# Side-chain replacements in an antibody Fv against a DUF2442 domain-containing protein

The target is a DUF2442 domain-containing protein from Pseudomonadota.

Target sequence: MHTHANAEEDRTPEIIPPITPSAPWRVREVEPRPQFRLWVRFNDGTEGDVDMAGLVRSSGAGVFAALRDEMLFRQVRLECGAVTWPGDLDLAPDAMYEAIKVHGEWVVE

Starting Fv, with the heavy and light chains each numbered sequentially: VH: QVQLVQSGAEVKKPGESLKISCKGSGYTSTYDAIGWVRQKPGKGLEWVGIIFLDDSLTRYSPSFQGLVTFSADKSSSTAYLQWSSLQASDTAIYYCARPIPGGPPGGMEVWGQGTTVTVSS VL: QSVLTQPPSASGTPGQRVTISCSGGSSNIGKGYVNWYQQLPATAPKLLIYNNDKRASGVSDRFSGSKSGTSASLAISGLQSVDEADYFCAALDISTVTVLFGGGTKLTVL

Computed backbone of the complex, before any changes:
Amino acid sequence: MHTHANAEEDRTPEIIPPITPSAPWRVREVEPRPQFRLWVRFNDGTEGDVDMAGLVRSSGAGVFAALRDEMLFRQVRLECGAVTWPGDLDLAPDAMYEAIKVHGEWVVE
Amino acid sequence: QVQLVQSGAEVKKPGESLKISCKGSGYTSTYDAIGWVRQKPGKGLEWVGIIFLDDSLTRYSPSFQGLVTFSADKSSSTAYLQWSSLQASDTAIYYCARPIPGGPPGGMEVWGQGTTVTVSS
Amino acid sequence: QSVLTQPPSASGTPGQRVTISCSGGSSNIGKGYVNWYQQLPATAPKLLIYNNDKRASGVSDRFSGSKSGTSASLAISGLQSVDEADYFCAALDISTVTVLFGGGTKLTVL
Repeated sequence: MHTHANAEEDRTPEIIPPITPSAPWRVREVEPRPQFRLWVRFNDGTEGDVDMAGLVRSSGAGVFAALRDEMLFRQVRLECGAVTWPGDLDLAPDAMYEAIKVHGEWVVE
Repeated sequence: QVQLVQSGAEVKKPGESLKISCKGSGYTSTYDAIGWVRQKPGKGLEWVGIIFLDDSLTRYSPSFQGLVTFSADKSSSTAYLQWSSLQASDTAIYYCARPIPGGPPGGMEVWGQGTTVTVSS
Repeated sequence: QSVLTQPPSASGTPGQRVTISCSGGSSNIGKGYVNWYQQLPATAPKLLIYNNDKRASGVSDRFSGSKSGTSASLAISGLQSVDEADYFCAALDISTVTVLFGGGTKLTVL
């Protein structure tokens, strides 16, 4: 099991190489949903929802404010097992995995 | 194996309306977005826009805003492209395409065969 | 409509390596990913390269893509007569959230 940094956003550099595809916390599938929600499935088959509405709509959205344009939010993709948007925005897959594993979802604030 | 099958060729006169279709089959994912691309005779590819079938969220190229309308029927996995009043300059082949699931935006992996629309007096 | 800039034509002889350029700006090629399409005569476009440098399924390793700054390049090694086609680059412009195509490059195999 790879050691993960616990990050609020994906801005924290990780020492863990992105080429470790067997790690259970790597995202294998992502689908955007209306109202700033995602469905994800991880390498180990764990799946759940990510609710980004609170973050995206907040005054503290920071770099994620660009995703208020729902068409850009819908452009979500996977890059090396991480959920990523155009413009180099991404979510830390280990934080997402832990939240979904424990609670069945991740409500991002 | 995902396929996109488009409706047949159309010959129309200026001022007539038209609705063409793009039906997906072999579908295994809940993610469903259809892009539309125009190609005038002897010219390059032009992005018309994209529609998401789950909630009909759309984005049009600025060049097509107000000139065409997208719609979708998610129960039949079908997307539509519609004109209320065709012009001769609408003569082209219109392709639909589906992006790579979970991949980069604008990477259109699966393409329909194209619908030829001819508008002439 | 905004257009990415490609040379209108390119040529080579069988066995040679040919490159096709695609120029854009900071809000499209600079910030995002470039895709490349091949269009054979009278056919729908076919995805060759996505994510700047990743080959689509079933695409020969003679095709490769790269990106630097606001420019991208498609390379075709070991050129064959069947490579004679039109080639288009495309990228998402994140400022408008619309897709831009290049004007296309007609490749002739001499």

All structures here are predicted, and every statement about binding is computed from them rather than measured.

## Heavy Asp54→Asn + light Val97→Leu

In the starting design, the first parent sequence, heavy Asp54 in CDR-H2 forms a salt bridge with target Arg74, and light Val97 in CDR-L3 rests against target Met71 and Leu72. Owing to these two replacements, the modelled complex weakens greatly.

The candidate cannot be placed reliably on the target. Removing a charge or crowding a nonpolar contact could each be responsible.

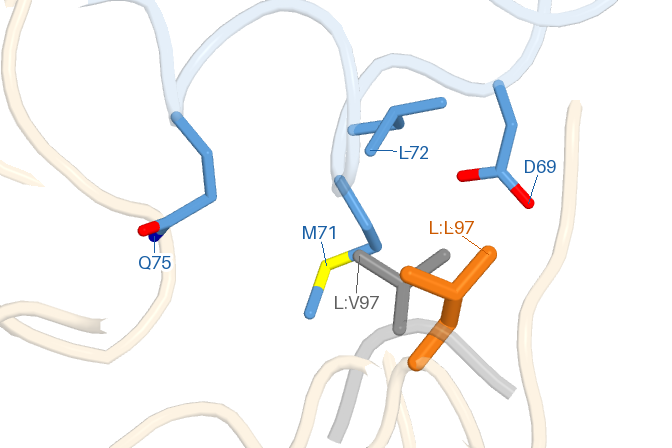
Light Val97→Leu beside target Asp69, Met71, Leu72 and Gln75, with the old side chain gray, the new one orange and target residues blue. Here and below, any dashes link polar atoms that lie close in one sampled model; the discussion ignores those that don't recur across predictions.

## Heavy Leu57→Asn + heavy Pro105→Tyr + light Val97→Ala

Heavy Leu57 in CDR-H2 lies across Glu70, Met71 and Arg74 of a target helix. Heavy Pro105 in CDR-H3 meets target Gln75, and light Val97 meets Met71 and Leu72. In the prediction, the replacements appear to impair binding severely.

No dependable binding mode emerges. Both aliphatic side chains on target Met71 become either polar or smaller, which may leave it poorly covered, although the bulky tyrosine could also contribute.

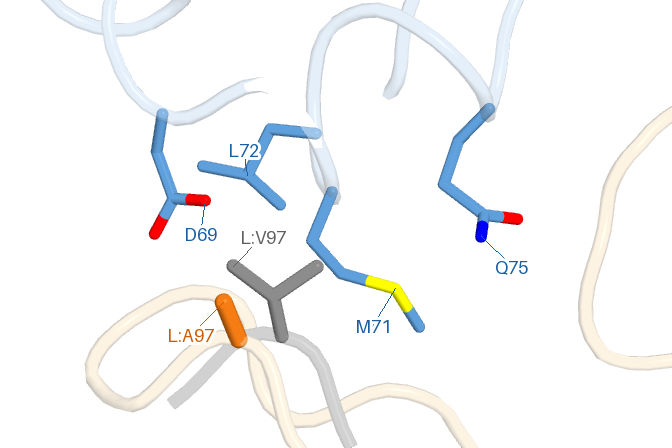
Light Val97→Ala near target Asp69, Met71, Leu72 and Gln75.

## Heavy Leu57→Tyr + heavy Gly103→Tyr + light Leu92→Ser

Heavy Leu57 covers the target helix, heavy Gly103 in CDR-H3 grazes target Val76, and light Leu92 in CDR-L3 sits against target Pro86. With these replacements in place, the binder is predicted to fall far short of the parent sequence.

Heavy Tyr57 hydrogen-bonds to target Asp69 and keeps Glu70 and Met71, but leaves Arg74. Heavy Tyr103 finds no stable partner, and light Ser92 only brushes target Gln75. New contacts from heavy Trp47 to target Met71 and light Tyr33 to target Gln75 apparently cannot repay the lost packing.

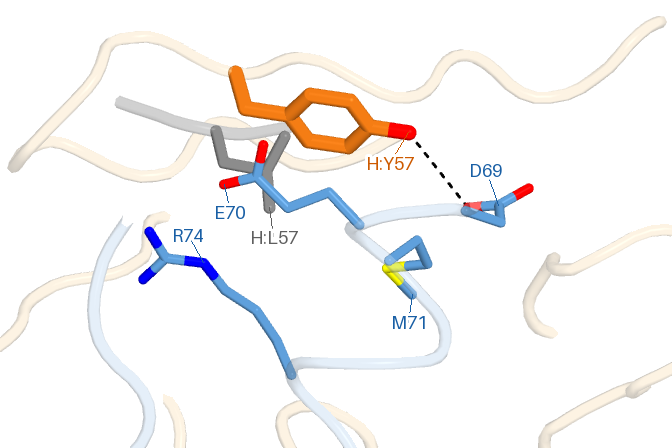
Heavy Leu57→Tyr with target Asp69, Glu70, Met71 and Arg74.

## Heavy Phe52→Tyr + heavy Leu57→Met + heavy Arg59→Tyr

All three CDR-H2 residues touch target Met71. Heavy Phe52 and Leu57 also reach target Arg74, while heavy Arg59 pairs with target Asp69. Should the binder carry these replacements, its affinity is expected to fall sharply.

The candidate's position is too uncertain for contacts to be read. Loss of the salt bridge to Asp69 is one plausible cause, and reshaping the surface around Met71 is another.

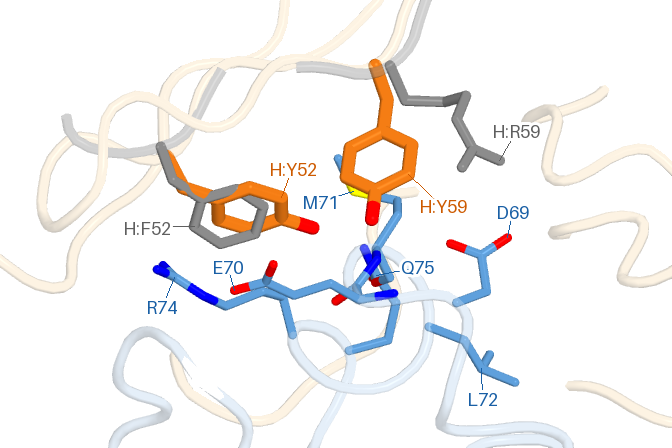
Heavy Arg59→Tyr + heavy Phe52→Tyr, laid onto the earlier design's pose, with target Asp69, Met71, Arg74 and Gln75.

## Heavy Pro105→Phe + light Lys54→Arg + light Thr98→Val

Heavy Pro105 touches target Gln75, whereas light Lys54 in CDR-L2 and light Thr98 in CDR-L3 make no lasting contact. After these replacements, the modelled complex stays about as strong as before.

Heavy Phe105 lies against target Met71 and Gln75 and adds a backbone hydrogen bond to the latter. However, light Lys31 loses its backbone hydrogen bond with target Gly87, and light Leu92 leaves target Pro86. Gains and losses may cancel, and the parent sequence is retained.

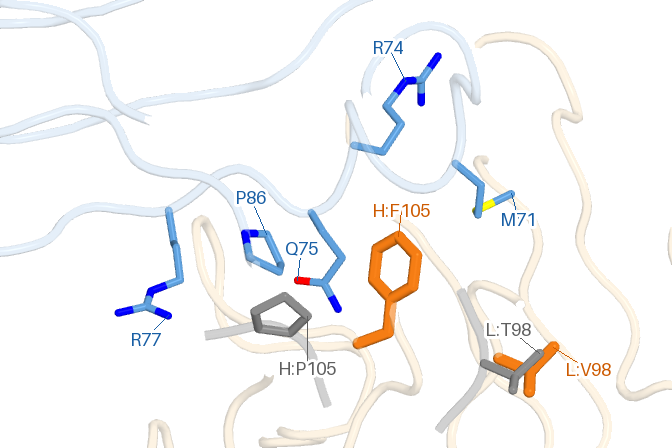
Heavy Pro105→Phe + light Thr98→Val with target Met71, Gln75 and Pro86.

## Light Thr98→Val

This candidate changes only light Thr98, which has no regular target partner, exchanging its hydroxyl for a methyl group. The replacement appears to have essentially no effect on predicted binding and is not kept.

Valine likewise makes no stable contact, which fits the outcome. Heavy Leu57 slips off target Arg74 at no evident cost.

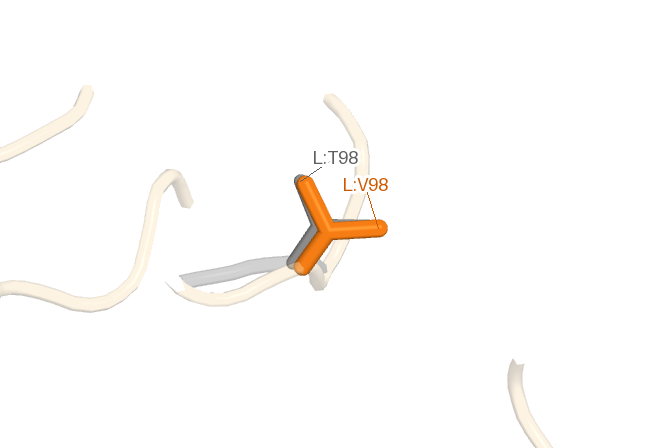
Light Thr98→Val, with no target residue close enough to draw.

## Heavy Arg59→Val + heavy Gly103→Tyr + heavy Pro105→Gln

Heavy Arg59 engages target Asp69 and Met71, heavy Gly103 skims Val76, and heavy Pro105 meets Gln75. With the replacements in place, the binder is predicted to underperform the parent sequence.

Heavy Val59 keeps target Met71 but cannot form the salt bridge. Heavy Tyr103 leans on target Arg77, and heavy Gln105 holds Gln75 through packing and a backbone hydrogen bond. Meanwhile, heavy Leu57 loses target Met71 and Arg74, and light Leu92 loses Pro86. The losses probably outweigh what CDR-H3 gains.

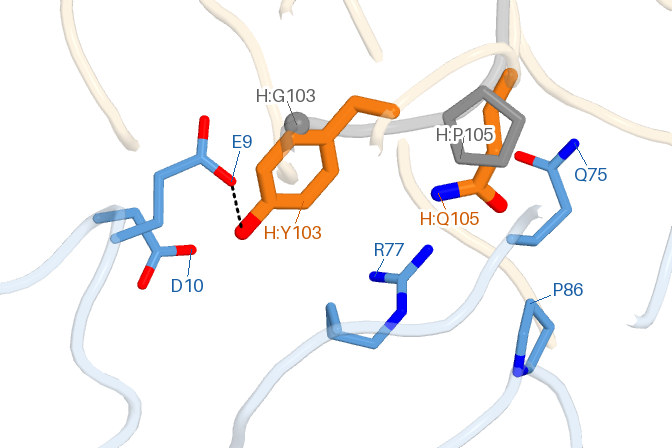
Heavy Pro105→Gln + heavy Gly103→Tyr with target Gln75, Arg77 and Pro86.

## Heavy Leu57→Val

Heavy Leu57, which spans target Glu70, Met71 and Arg74, is shortened by one carbon. Should the binder carry this replacement, its computed affinity will fall steeply.

Valine only grazes Glu70, and the binder shifts. Heavy Asp54 and Asp55 both lose their salt bridges to target Arg74, although heavy Tyr31 picks up target Pro34, Glu70 and Arg74. Nonpolar character alone is evidently insufficient here: leucine's reach and shape seem to seat CDR-H2 on the helix.

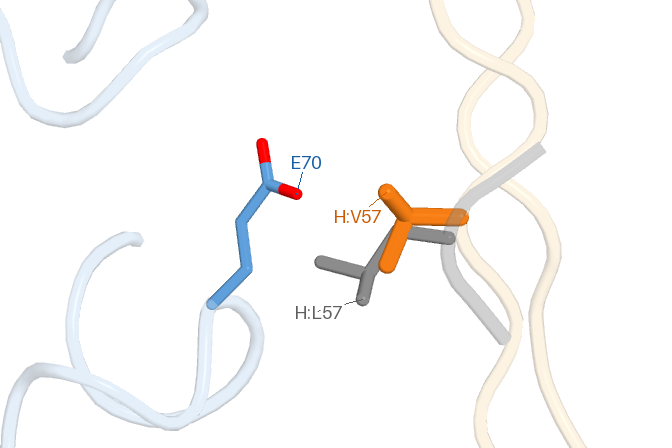
Heavy Leu57→Val near target Glu70, with the old binder laid onto the new pose.

## Heavy Phe52→Tyr + heavy Gly102→Tyr

Heavy Phe52 presses against target Met71 and Arg74, and heavy Gly102 in CDR-H3 lightly touches target Val30 and Arg77. Following both replacements, the complex keeps roughly its predicted strength, so the parent sequence stands.

Heavy Tyr52 preserves the ring contacts and hydrogen-bonds to target Gln75. Heavy Tyr102 reaches target Glu31, and light Tyr33 gains Glu79. These additions may be offset as heavy Tyr31 leaves target Pro32 and heavy Leu57 leaves Arg74.

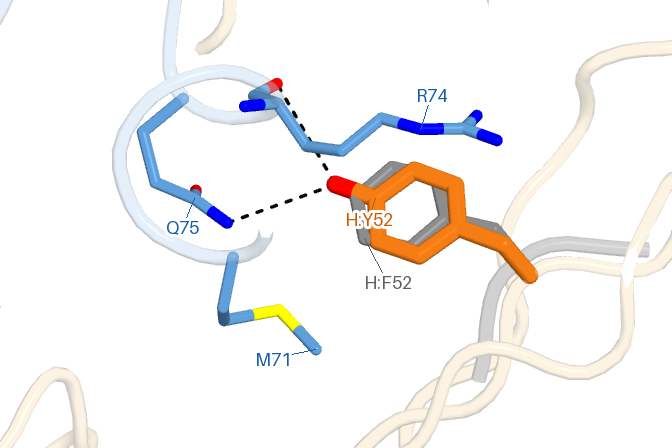
Heavy Phe52→Tyr with target Met71, Arg74 and Gln75.

## Heavy Ile100→Val + light Thr98→Val

Neither heavy Ile100 in CDR-H3 nor light Thr98 consistently touches the target. Replacing both with valine appears to improve predicted binding, and this candidate becomes the parent sequence.

Neither valine gains a partner, so contacts do not explain the result. Since light Thr98→Val is neutral by itself, the heavy replacement probably matters, alone or in combination, perhaps by altering how CDR-H3 settles.

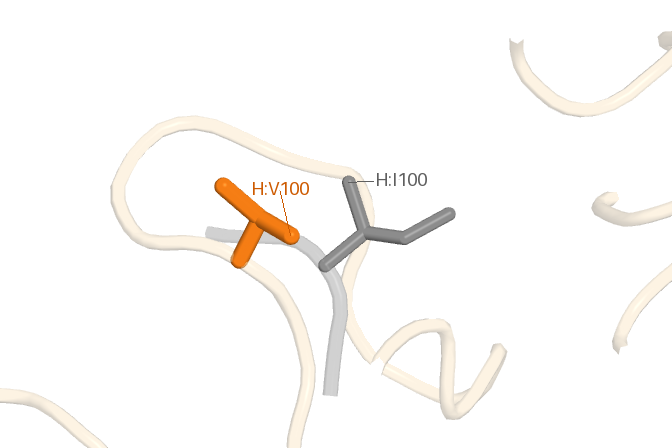
Heavy Ile100→Val, with the old binder laid onto the new pose and no target residue near enough to draw.

## Light Ala56→Pro

Light Ala56 in CDR-L2 has no persistent contact with the target. With proline in place, the binder appears to match the parent sequence in computed affinity, and the replacement is set aside.

Proline also stays out of the interface, so any stiffening of this backbone seems to matter little.

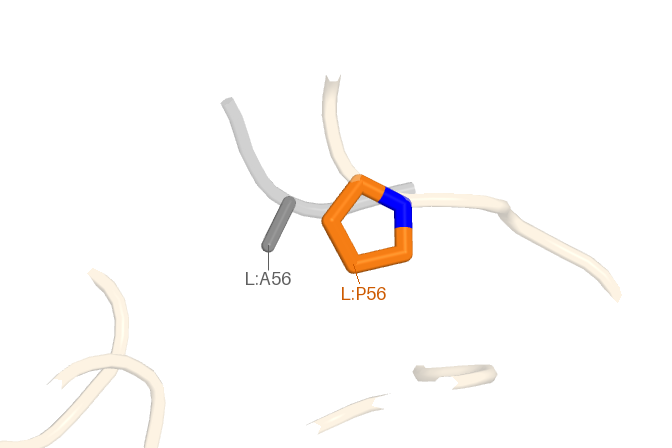
Light Ala56→Pro, with no target residue within drawing range.

## Heavy Asp54→Tyr

Heavy Asp54 forms a salt bridge with target Arg74. Should the binder carry tyrosine here, its affinity is predicted to rise, and the replacement joins the parent sequence.

Heavy Tyr54 gives up the bridge and rests on target Pro34. An aromatic face suits proline's nonpolar ring, and heavy Asp55 still pairs with Arg74, which probably makes the neighboring negative charge dispensable.

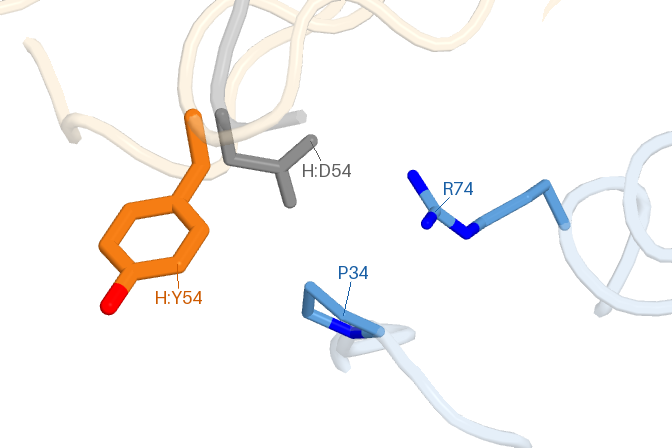
Heavy Asp54→Tyr with target Pro34 and Arg74.

## Heavy Tyr31→Leu + heavy Asp55→Phe

Heavy Tyr31 in CDR-H1 now lies along Glu31, Arg33 and Pro34 of a target strand. Heavy Asp55 touches target Pro34 and pairs with Arg74, but sits near the like charge of Glu70. Owing to the two replacements, the modelled complex weakens drastically.

No reliable arrangement is found. Phenylalanine would relieve the repulsion, yet it removes the remaining salt bridge to Arg74. That loss, the missing aromatic ring on the strand, or both may account for the decline.

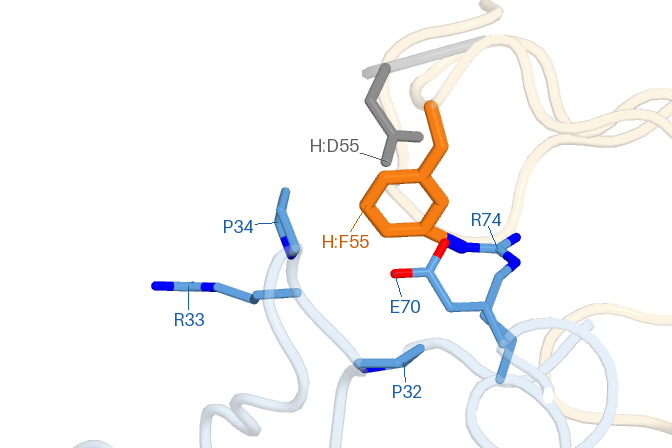
Heavy Asp55→Phe with target Pro34, Glu70 and Arg74.

## Heavy Gly103→Asn + heavy Pro105→Val + light Val99→Ile

Heavy Gly103 brushes target Val76 and Arg77, heavy Pro105 rests on Gln75, and light Val99 in CDR-L3 has no stable target contact. The three replacements appear to impair binding in the prediction.

Heavy Val105 keeps Gln75 and adds a backbone hydrogen bond to target Arg77, while heavy Asn103 and light Ile99 find no lasting partners. These contacts leave the decline unexplained.

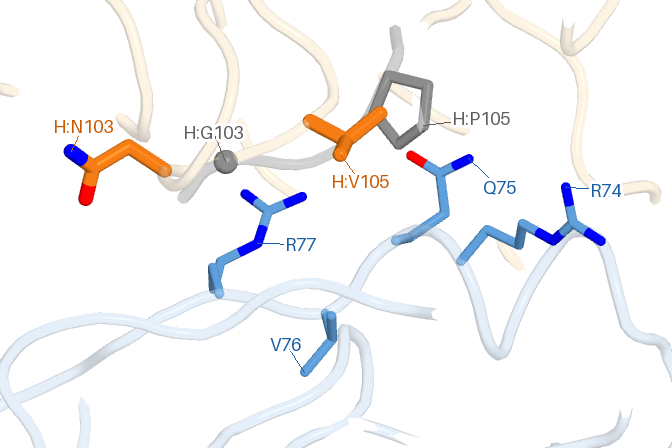
Heavy Pro105→Val + heavy Gly103→Asn with target Arg74, Gln75, Val76 and Arg77.

## Heavy Pro99→Ile + heavy Gly103→Asn + light Ala56→Pro

Heavy Pro99 in CDR-H3 and light Ala56 lack regular target contacts, and heavy Gly103 only skims target Val76 and Arg77. With these replacements in place, the binder is predicted to outbind the parent sequence, and all three are carried forward.

Heavy Asn103 now hydrogen-bonds to the backbone of target Val30. Heavy Pro101 meets target Pro32, heavy Gly102 bonds backbone to backbone with Val76, and light Tyr33 hydrogen-bonds to Glu79. The same asparagine finds no partner in the preceding candidate, so context seems decisive. Removing heavy Pro99 may let the loop approach the target, although no candidate isolates this effect.

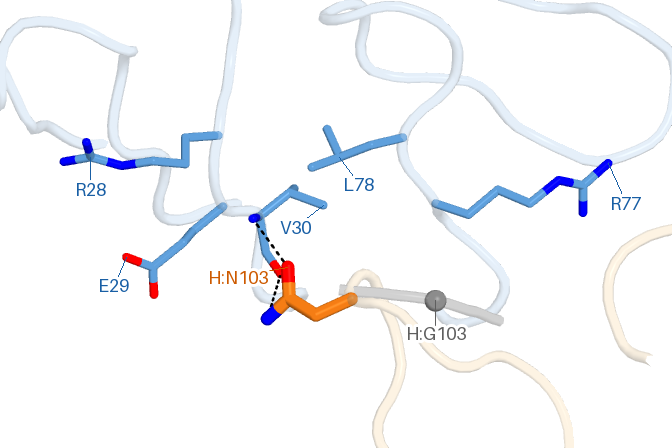
Heavy Gly103→Asn with target Arg28, Glu29, Val30, Arg77 and Leu78.

## Heavy Tyr31→Gln + heavy Pro101→Leu + light Val97→Gly

Heavy Tyr31 covers target Glu31 and Arg33, heavy Pro101 meets Pro32, and light Val97 contacts Met71 and Leu72. Should the binder carry these replacements, its expected affinity will drop substantially.

Heavy Gln31 retains only Glu31, heavy Leu101 still meets Pro32, and light Gly97 merely grazes target Asp69. Heavy Ser29 also loses its hydrogen bond to target Glu31. Uncovering the helix's nonpolar patch is a likely cost, though the heavy replacements may share responsibility.

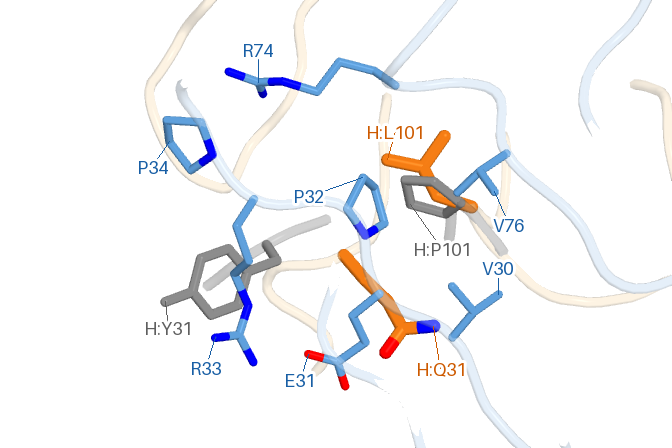
Heavy Pro101→Leu + heavy Tyr31→Gln with target Glu31, Pro32, Arg33 and Pro34.

## Heavy Tyr54→Leu + heavy Asp55→Glu

Both heavy residues touch target Pro34, and Asp55 also pairs with target Arg74. Owing to these replacements, the complex is predicted to weaken greatly.

Heavy Leu54 still reaches Pro34. Heavy Glu55 keeps the salt bridge and stays near target Glu70, but leaves Pro34. Heavy Leu57 also loses Arg74, and heavy Ser29 loses target Glu31, although heavy Tyr31 gains a hydrogen bond to Arg33. Shape and length therefore seem to matter in this loop even when charge is conserved.

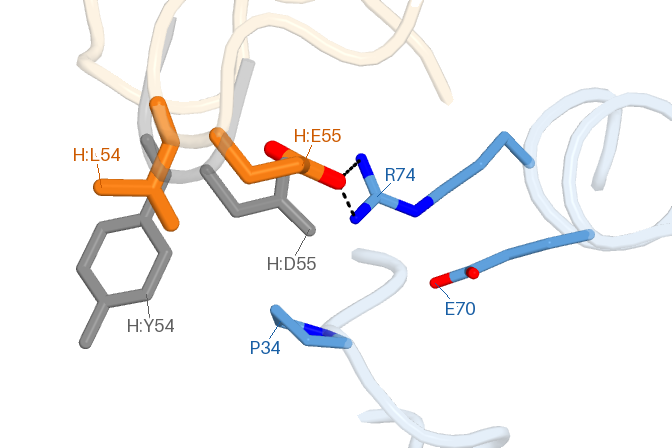
Heavy Asp55→Glu + heavy Tyr54→Leu with target Pro34, Glu70 and Arg74.

## The resulting design and what the target favors

The best design carries heavy Asp54→Tyr + Pro99→Ile + Ile100→Val + Gly103→Asn and light Ala56→Pro + Thr98→Val. Its interface is modelled with confidence, and its predicted binding is far better than that of the starting Fv.

Final sequence: VH: QVQLVQSGAEVKKPGESLKISCKGSGYTSTYDAIGWVRQKPGKGLEWVGIIFLYDSLTRYSPSFQGLVTFSADKSSSTAYLQWSSLQASDTAIYYCARIVPGNPPGGMEVWGQGTTVTVSS VL: QSVLTQPPSASGTPGQRVTISCSGGSSNIGKGYVNWYQQLPATAPKLLIYNNDKRPSGVSDRFSGSKSGTSASLAISGLQSVDEADYFCAALDISTVVVLFGGGTKLTVL

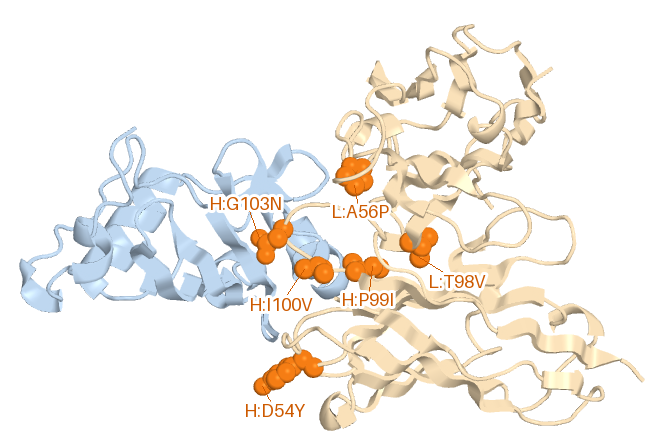
The whole final complex, with the target pale blue, the binder pale orange and side chains that differ from the start as orange spheres.

The predictions favor a nonpolar enclosure around target Met71 and Leu72, built from heavy Ile50, Phe52 and Leu57 and light Ile94 and Val97. The evidence for leucine at heavy 57 is the most direct, while heavy 52 seems to tolerate tyrosine. Complementary charges flank this patch, with heavy Arg59 facing target Asp69 and heavy Asp55 facing target Arg74.

Along the target strand from Val30 to Pro34, the predictions favor aromatic rings at heavy 31 and 54, and a CDR-H3 that lets a small polar residue at heavy 103 reach the backbone. Light Tyr33 holds target Arg77 and Glu79, while light Leu92 and Lys31 hold the target loop at Pro86 and Gly87.

The predictions argue against shortening heavy Leu57. Every candidate that replaces heavy Tyr31, Asp55 or Arg59, or light Val97, also fares worse, although always alongside other changes. Added contacts bring no predicted benefit in several candidates that give up existing ones, so the favored designs extend onto the strand while preserving their hold on the helix.